Changes to a nanobody against a Vulgatibacter DUF2203 protein

The starting design is a 113-residue nanobody with no reliably predicted placement on its target, a DUF2203 domain-containing protein from Vulgatibacter. All structures and outcomes here are computed rather than measured, and real binding may differ.

Target sequence: MRYFSIEEANRMVPFLQQTFERIRFRSMELARAGMLLSQQGDRSLPGTPIPEDLADGHRRLRLRRDHLLSKIQEAIDNLTEVGVVVKRGDGLVDFPSRRGDRQVMLCWSFGEPAVDHWHELDDDFEGRQAILRPASFQRAYVN

Starting binder: DVQLQASGGGSVQAGGSLRLSCVASQNISNLFYMGWYRQVPGSQRERVALIWGGRTDYAGSVEGRFTISRDNAKNSIYLQMNNLKPEDSAVYYCRASGSSSYWGQGTQVTVSS

Backbone model:
């Protein structure tokens, strides 16, 4: 498991903020596209082959929906590639970390200016605690 | 959009070395991470190396033999591959991630026994 220091997690906050701003926007657009597809009687799943004879407007809605979902999933995948745990698509994330010899999670929610909370592995967002003694957590590696 | 061009592949005997280069069409200093992936026909593309935020990560099969590096002034990343093995033969792709993911077209690496 890859572990983050508080400093390493905080360096990601600007990127996380930008990422979840874009996910939020795309999720609103996705909901709109889904509503319009429903009005066409279209209950297809994303990625279903698009019939050649679909009307141009209907086809564009299918392509837009599929594109939006792909971009949202891509953004989440990019975070998981580097070891961030995305708990909710609206911006609840954990960073695996250590406090002393114990594994813990550093916690951040979309809109928070910094990573300043943590929780035990089996706790959730409501059980998170403020970081009062930063020195007890995993230290960033420096050359 | 960022366009990526990978190069530096070729044929080499086992134990040899190659250095792959990946040049981006735009400034890479704003990208979140970059990396190298490889694929053998009929298999899934696998992660080889990542570089982000002053950190690097390697697949266990290449750790100690491969080194990823980044040169923001040249908009490039590199993969130094040492002590190459036949199992390293694949098409190597560079990837960059920012608000979207971008992939290069790939460069073939062939390691003969």
């Amino acid at each position: 498991m890859r572990y983050f220091s508080i400093e390493e997690a905080n360096r990601m906050v600007p990127f996380l903020q930008q990422t979840f701003e874009r996910i939020r926007f795309r999720s609103m657009e996705l909901a709109r596209a889904g509503m319009l597809l429903s009005q066409q009687g279209d209950r297809s799943l994303p990625g279903t082959p698009i019939p050649e004879d679909l009307a141009d407007g209907h086809r564009r809605l299918r392509l837009r929906r599929d594109h939006l979902l792909s971009k949202i999933q891509e953004a989440i995948d990019n975070l998981t590639e580097v070891g961030v745990v995305v708990k909710r698509g609206d911006g609840l994330v954990d960073f695996p970390s250590r406090r002393g010899d114990r594994q813990v999670m550093l916690c951040w929610s979309f809109g928070e200016p910094a990573v300043d909370h943590w929780h035990e592995l089996d706790d959730d967002f409501e059980g998170r605690q403020a970081i009062l003694r930063p020195a007890s957590f995993q230290r960033a590696y420096v050359n | 959009d960022v366009q990526l061009q990978a190069s530096g592949g070729g044929s080499v005997q086992a134990g040899g070395s190659l250095r792959l280069s990946c040049v981006a069409s735009q400034n890479i200093s704003n990208l979140f991470y970059m990396g190298w992936y490889r694929q053998v026909p009929g298999s899934q593309r696998e992660r080889v190396a990542l570089i982000w935020g002053g950190r690097t990560d390697y697949a266990g099969s290449v750790e100690g033999r491969f080194t990823i590096s980044r040169d923001n002034a040249k908009n490039s990343i590199y993969l130094q591959m040492n002590n190459l093995k036949p199992e390293d033969s694949a098409v190597y792709y560079c990837r960059a991630s920012g608000s979207s993911s971008y992939w290069g077209q790939g460069t073939q690496v062939t390691v003969s026994s």

Residues are numbered sequentially along each chain, without an antibody numbering scheme. Every change is made in the binder.

Round 1. The changes are S99->D and S101->T in CDR3, where neither serine has a defined partner. With these changes, the predicted hold on the target tightens, and this becomes the running best. D99 forms a salt bridge with target R22, while T101 rests against target E74 and hydrogen-bonds to it through backbone and side chain. Charge pairing and hydrogen bonding plausibly anchor the loop, though the two contributions cannot be separated.

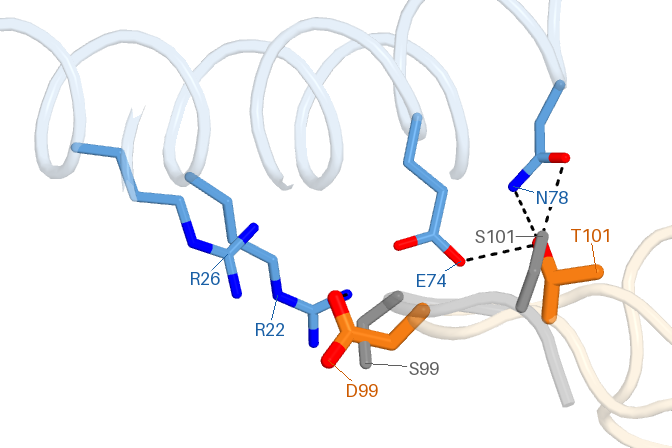
S99->D and S101->T near target R22, R26, E74 and N78, with old side chains gray, new ones orange and target residues blue. Only one of the repeated predictions is pictured each time, with dashes for its possible hydrogen bonds; the text follows the consensus of the predictions, so the two can differ.

Round 2. Y33->D in CDR1 replaces a ring that touches target N78, E81 and V82 and hydrogen-bonds to N78. R55->W in CDR2 replaces an arginine paired with target E8 but close to the like charge of target R2. When introduced together, they greatly impair predicted binding. The binder can no longer be placed reliably, perhaps because it loses a salt bridge and brings an acid near target E81.

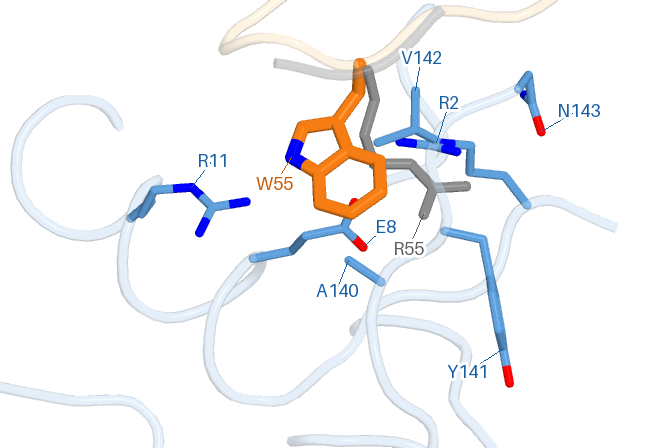
R55->W, laid onto the earlier pose, near target R2, E8, R11 and Y141.

Round 3. T56->N alters a CDR2 residue with no lasting target contact. On assessment, the binder is predicted to perform like the running best, so T56 stays. N56 also finds no steady partner, which probably explains the indifference.

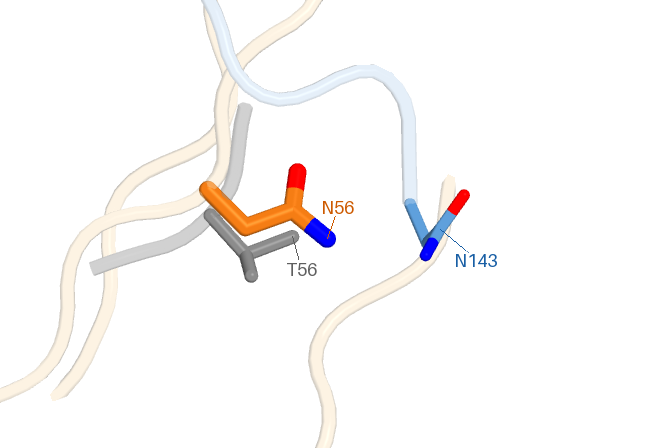
T56->N beside target N143.

Round 4. Y33->F removes the hydroxyl from the ring beside target N78, E81 and V82, and R55->H replaces the arginine near target R2 and E8. With this pair, the modelled hold tightens, and both changes carry forward. F33 nestles among target M12, F15, N78, L79 and V82, and H55 hydrogen-bonds to target R2 and E8. Binder L50 takes over from W52 against target V82, and binder R95 loses its salt bridge to target E81. Phenylalanine likely suits the greasy patch, while histidine may ease repulsion from target R2.

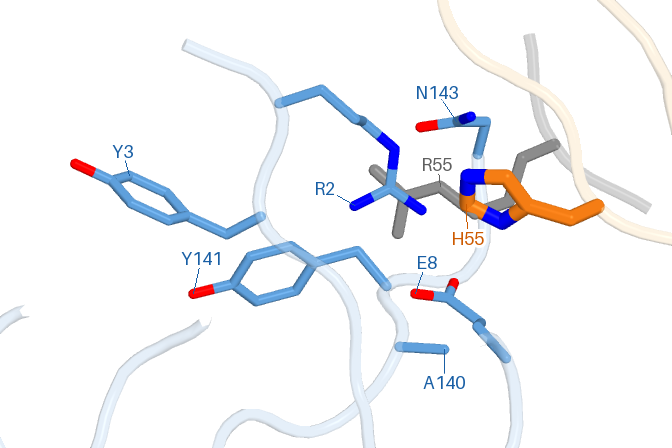
R55->H among target R2, Y3, E8 and Y141.

Round 5. F33->L replaces the ring in that patch, and L50->I reshapes a CDR2 contact with target V82. When introduced into this binder, they impair predicted binding and are dropped. L33 reaches only target E81 and V82, and I50 merely grazes the surface. The contacts of binder W52 with target V82 and binder R95 with target E81 return, but apparently cannot make up for the lost aromatic packing.

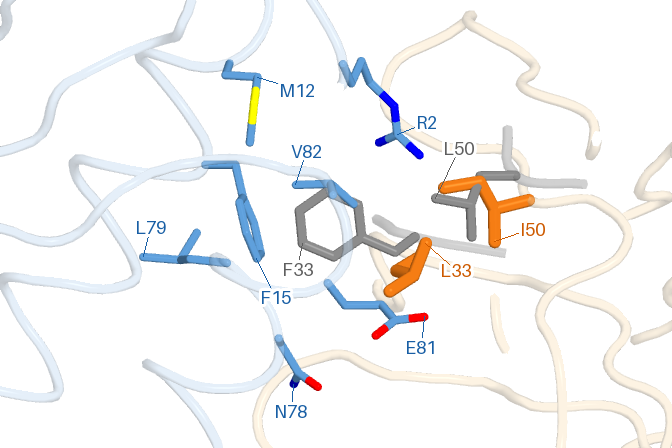
F33->L and L50->I near target M12, F15, L79, E81 and V82.

Round 6. F32->L changes a CDR1 ring lying against target M12 and F15. The assessed binder is predicted to fall far below the running best. No dependable placement emerges, suggesting that in this arrangement of the loops leucine cannot stand in for the broad ring.

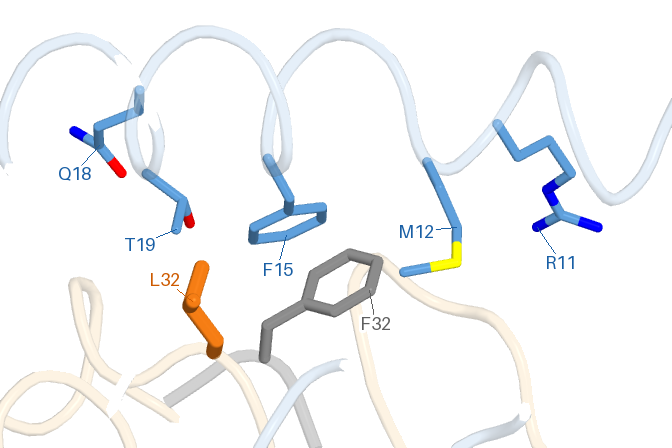
F32->L near target R11, M12, F15 and T19.

Round 7. W52->Y replaces a CDR2 indole touching target F4, E8 and M12, and H55->Y replaces the hydrogen-bond partner of target R2 and E8. With both tyrosines, the predicted hold loosens. Y52 touches target M12 and hydrogen-bonds to target R2 and the E8 backbone, while Y55 leans on target E8 and R11. Binder F33 slips off target L79. That loss and the missing histidine bonds may outweigh the new contacts.

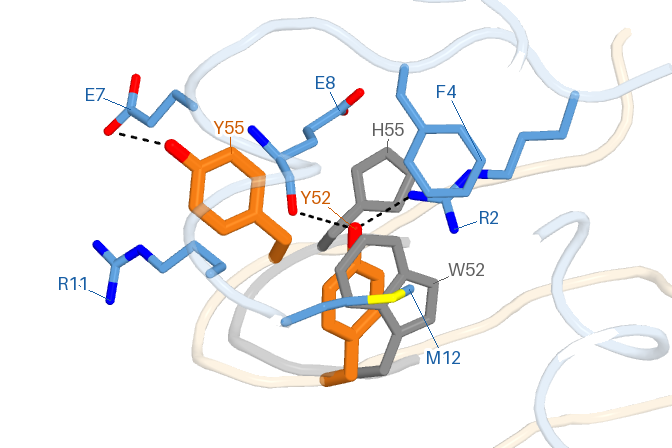
W52->Y and H55->Y near target R2, F4, E8, R11 and M12.

Round 8. F33->H alters the ring in the target's hydrophobic patch, and R95->N shortens a CDR3 side chain that hydrogen-bonds to target N78. When introduced together, they severely impair predicted binding. The binder's position becomes uncertain. A polar ring may suit the patch poorly, but either change could be responsible.

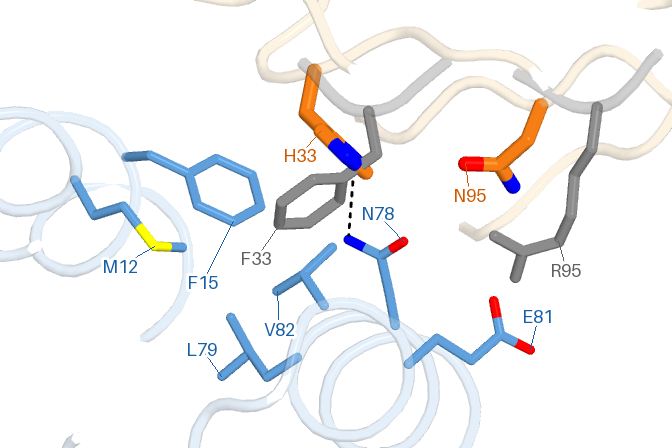
F33->H and R95->N near target M12, F15, N78 and E81.

Round 9. The changes are T56->S, R95->S and G98->S. T56 has no steady partner, while R95 and the backbone of G98 both hydrogen-bond to target N78. On assessment, the binder is predicted to underperform the running best by a wide margin. It finds no clear seat, possibly because the bonding around target N78 is disturbed.

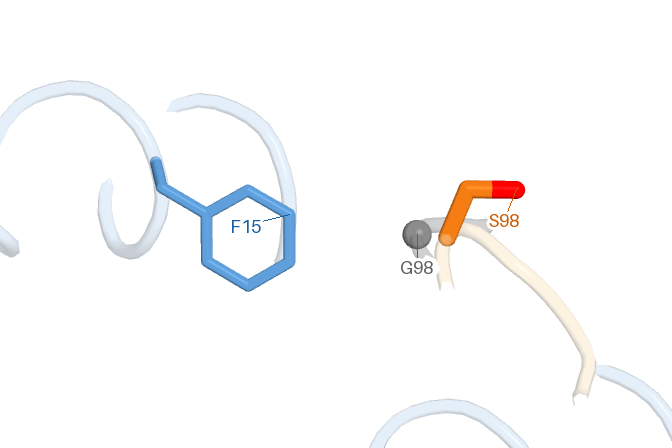
G98->S, laid onto the earlier pose, beside target F15.

Round 10. R95->N now comes alone, replacing the arginine bonded to target N78. With this change, the computed hold loosens sharply. N95 makes no lasting contact, and binder D57 stops resting against target R2. Arginine's reach, and perhaps its charge near target E81, seem important, and its removal could suffice to explain rounds 8 and 9.

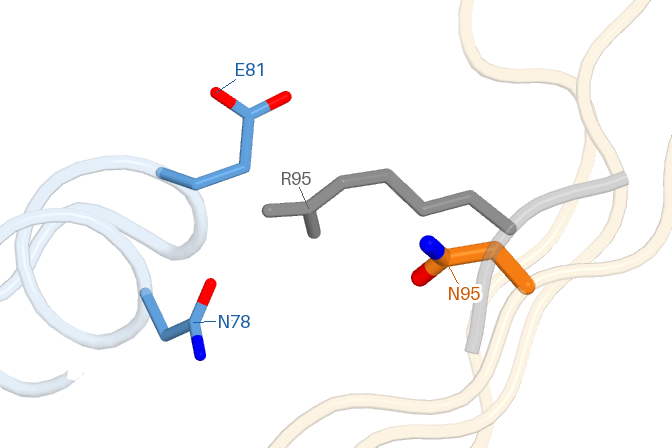
R95->N beside target N78 and E81.

Round 11. L50->I alone alters the side chain touching target V82. When introduced into this binder, it has essentially no effect on predicted binding, and L50 stays. Isoleucine keeps the same contact, which points to F33->L as the likelier cause of the loss in round 5.

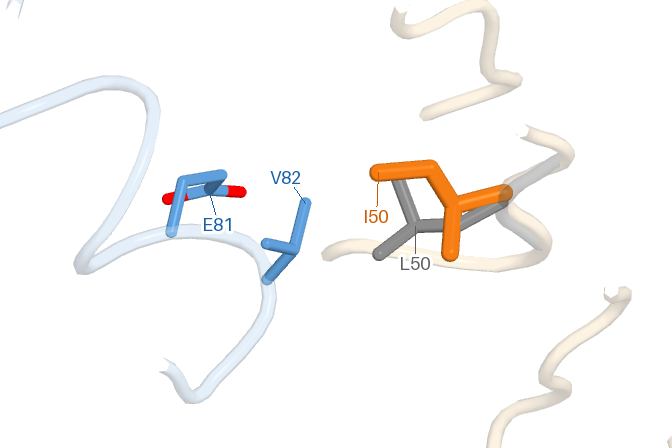
L50->I beside target E81 and V82.

Round 12. F33->Y returns a hydroxyl to the ring among target M12, F15, N78, L79 and V82. Once assessed, the binder is predicted to trail the running best badly. It has no trustworthy placement, although Y33 was accommodated alongside binder R55. The hydroxyl therefore seems to conflict with the fit adopted alongside H55, supporting a role for F33 in the gain of round 4.

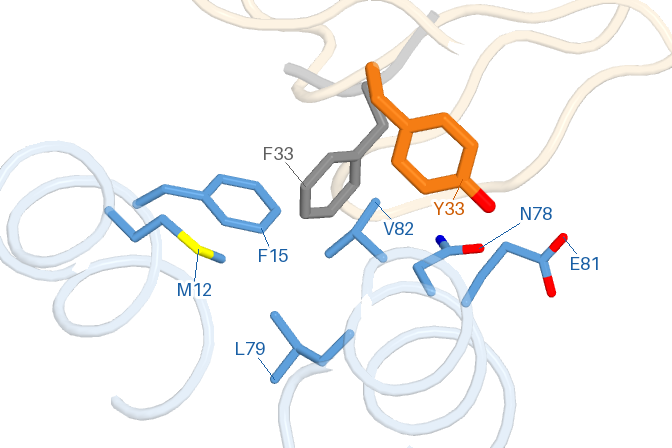
F33->Y among target M12, F15, N78, L79 and V82.

Round 13. W52->H shrinks the ring against target F4, E8 and M12, and S100->T adds a methyl group to a CDR3 residue hydrogen-bonded to target K71. With these changes, the expected hold loosens greatly. No settled complex is predicted, so contacts cannot show which change is to blame.

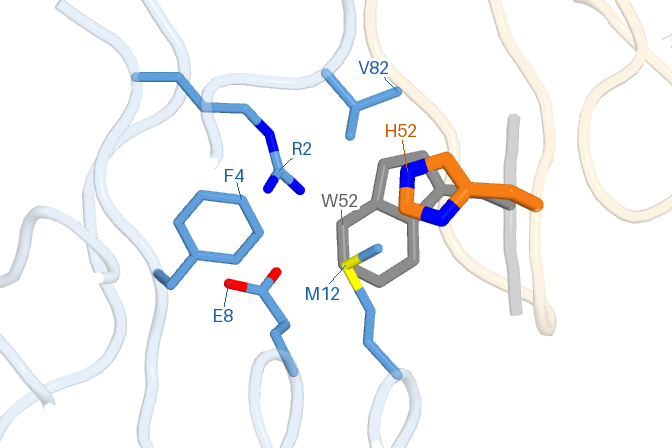
W52->H near target R2, F4, E8 and M12.

Round 14. The changes are F32->W, G98->A and D99->G. F32 touches target M12 and F15, the G98 backbone bonds to target N78, and D99 forms salt bridges with target R22, R26 and K71. When introduced together, they strongly impair modelled binding. The binder lacks a definite position. Removing the acid from that basic cluster is a plausible cause, though added bulk at the other sites may contribute.

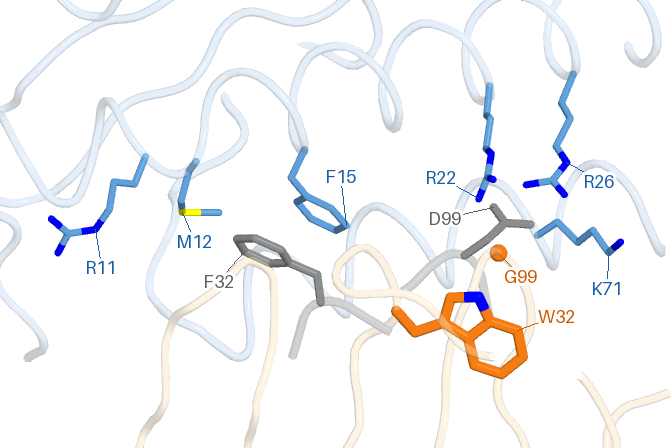
D99->G and F32->W near target M12, F15, R22, R26 and K71.

Round 15. D57->E lengthens a CDR2 acid that lies against target R2 in a salt bridge. On assessment, the binder is predicted to outperform the running best, and E57 carries forward. The bridge persists, binder W52 gains contact with target R11, and the backbone of binder S100 bonds to target N78, while binder D99 loses its bridge to target R22. The longer side chain may let the loops settle more comfortably.

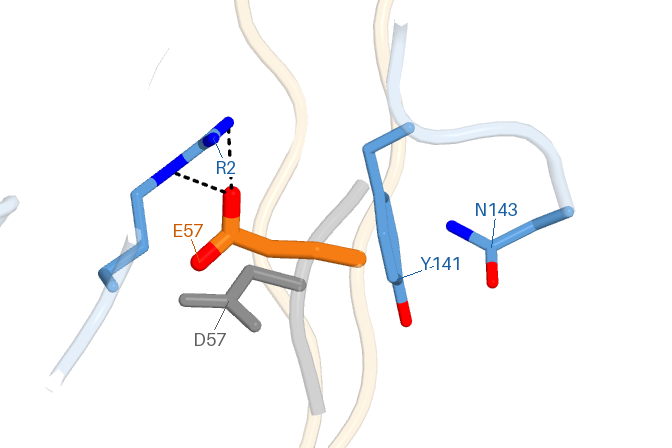
D57->E near target R2, Y141 and N143.

Round 16. The changes are L50->V, T56->V and T101->V. L50 touches target V82, T56 now hydrogen-bonds to target N143, and T101 bonds to target E74 and N78. With the three valines, the predicted hold loosens greatly. No reliable arrangement is found. Valine resembles threonine in shape but lacks its hydroxyl, so lost hydrogen bonds are a likely cost, perhaps compounded by shorter reach at position 50.

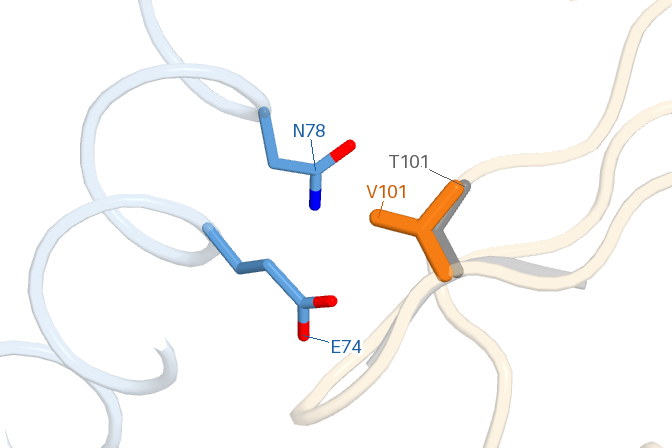
T101->V beside target E74 and N78.

Round 17. T56->Q, G98->N and S100->T alter residues that hydrogen-bond, respectively, to target N143, to N78, and to both K71 and N78. When introduced into this binder, they greatly impair predicted binding. Q56 has no steady partner, N98 keeps its backbone bond and touches target F15, and T100 retains only target K71. Binder D99 trades target K71 for R22 and A75, and binder Y37 loses its packing against target E81. The rearranged polar network probably costs more than the new contacts return.

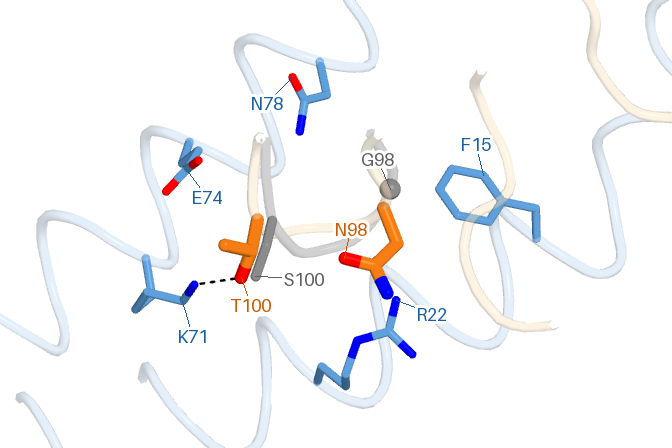
S100->T and G98->N near target F15, R22, K71 and N78.

Round 18. The changes are F32->L, W52->Q and G98->T. F32 touches target M12 and F15, W52 touches target E8, R11 and M12, and the G98 backbone bonds to target N78. The assessed binder is predicted to outperform the running best, and all three changes are kept. The pose shifts: L32 meets target F15 and N78, Q52 hydrogen-bonds to target R2 and touches V82, and T98 preserves the backbone bond. Binder F33 leaves target M12, F15 and L79 to lie against N78, E81 and V82, and binder R47 also meets target E81. The new seating may explain why L32, costly alone in round 6, is accommodated here, but no single change can be credited.

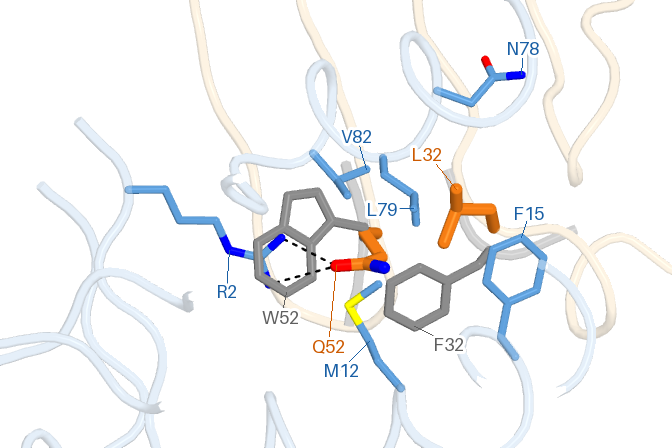
W52->Q and F32->L, with the old binder laid onto the new pose, near target R2, M12, F15, N78 and V82.

The design from round 18 is the best overall, with a confidently modelled interface and far better predicted binding than the start. It carries F32->L, Y33->F, W52->Q, R55->H, D57->E, G98->T, S99->D and S101->T.

Final binder: DVQLQASGGGSVQAGGSLRLSCVASQNISNLLFMGWYRQVPGSQRERVALIQGGHTEYAGSVEGRFTISRDNAKNSIYLQMNNLKPEDSAVYYCRASTDSTYWGQGTQVTVSS

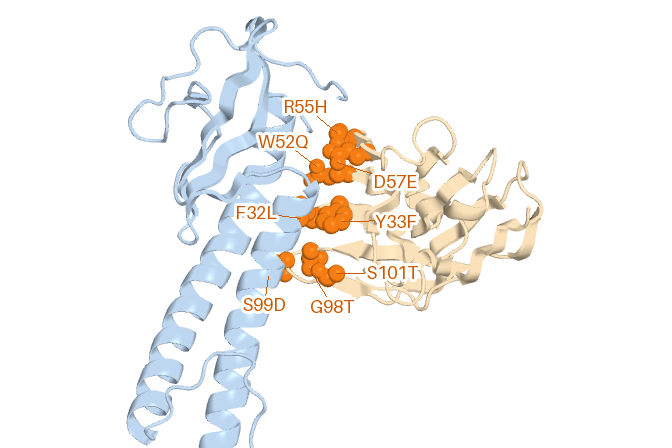
The whole final complex, with the target pale blue, the binder pale orange and side chains that differ from the start as orange spheres.

Against this target, the predictions favor a polar CDR3 along the helical face around target N78, which makes hydrogen bonds with binder R95, S97 and T101 and the backbones of T98 and D99. They favor an acid at binder position 99 facing target R22 and R26, and small hydroxyl-bearing side chains at 100 and 101 for target K71 and E74. A long basic side chain is preferred at 95, which joins the binder's framework residues Y37 and R47 around target E81.

In CDR1, the predictions favor phenylalanine at 33 against target V82 and a hydrophobic residue at 32 against target F15. In CDR2, they favor neutral hydrogen-bonding partners for target R2, supplied by Q52 and H55 in the final pose, and glutamate over aspartate at 57. Leucine and isoleucine fare alike at 50 where compared.

They disfavor shortening R95 or adding a hydroxyl to F33, and, less certainly because other changes came along, replacing F33 with leucine or histidine or stripping the polar groups from 99 and 101. Binder positions 32, 52 and 98 are best judged together, since a side chain predicted to do poorly alone can fit when its companions and the pose change with it.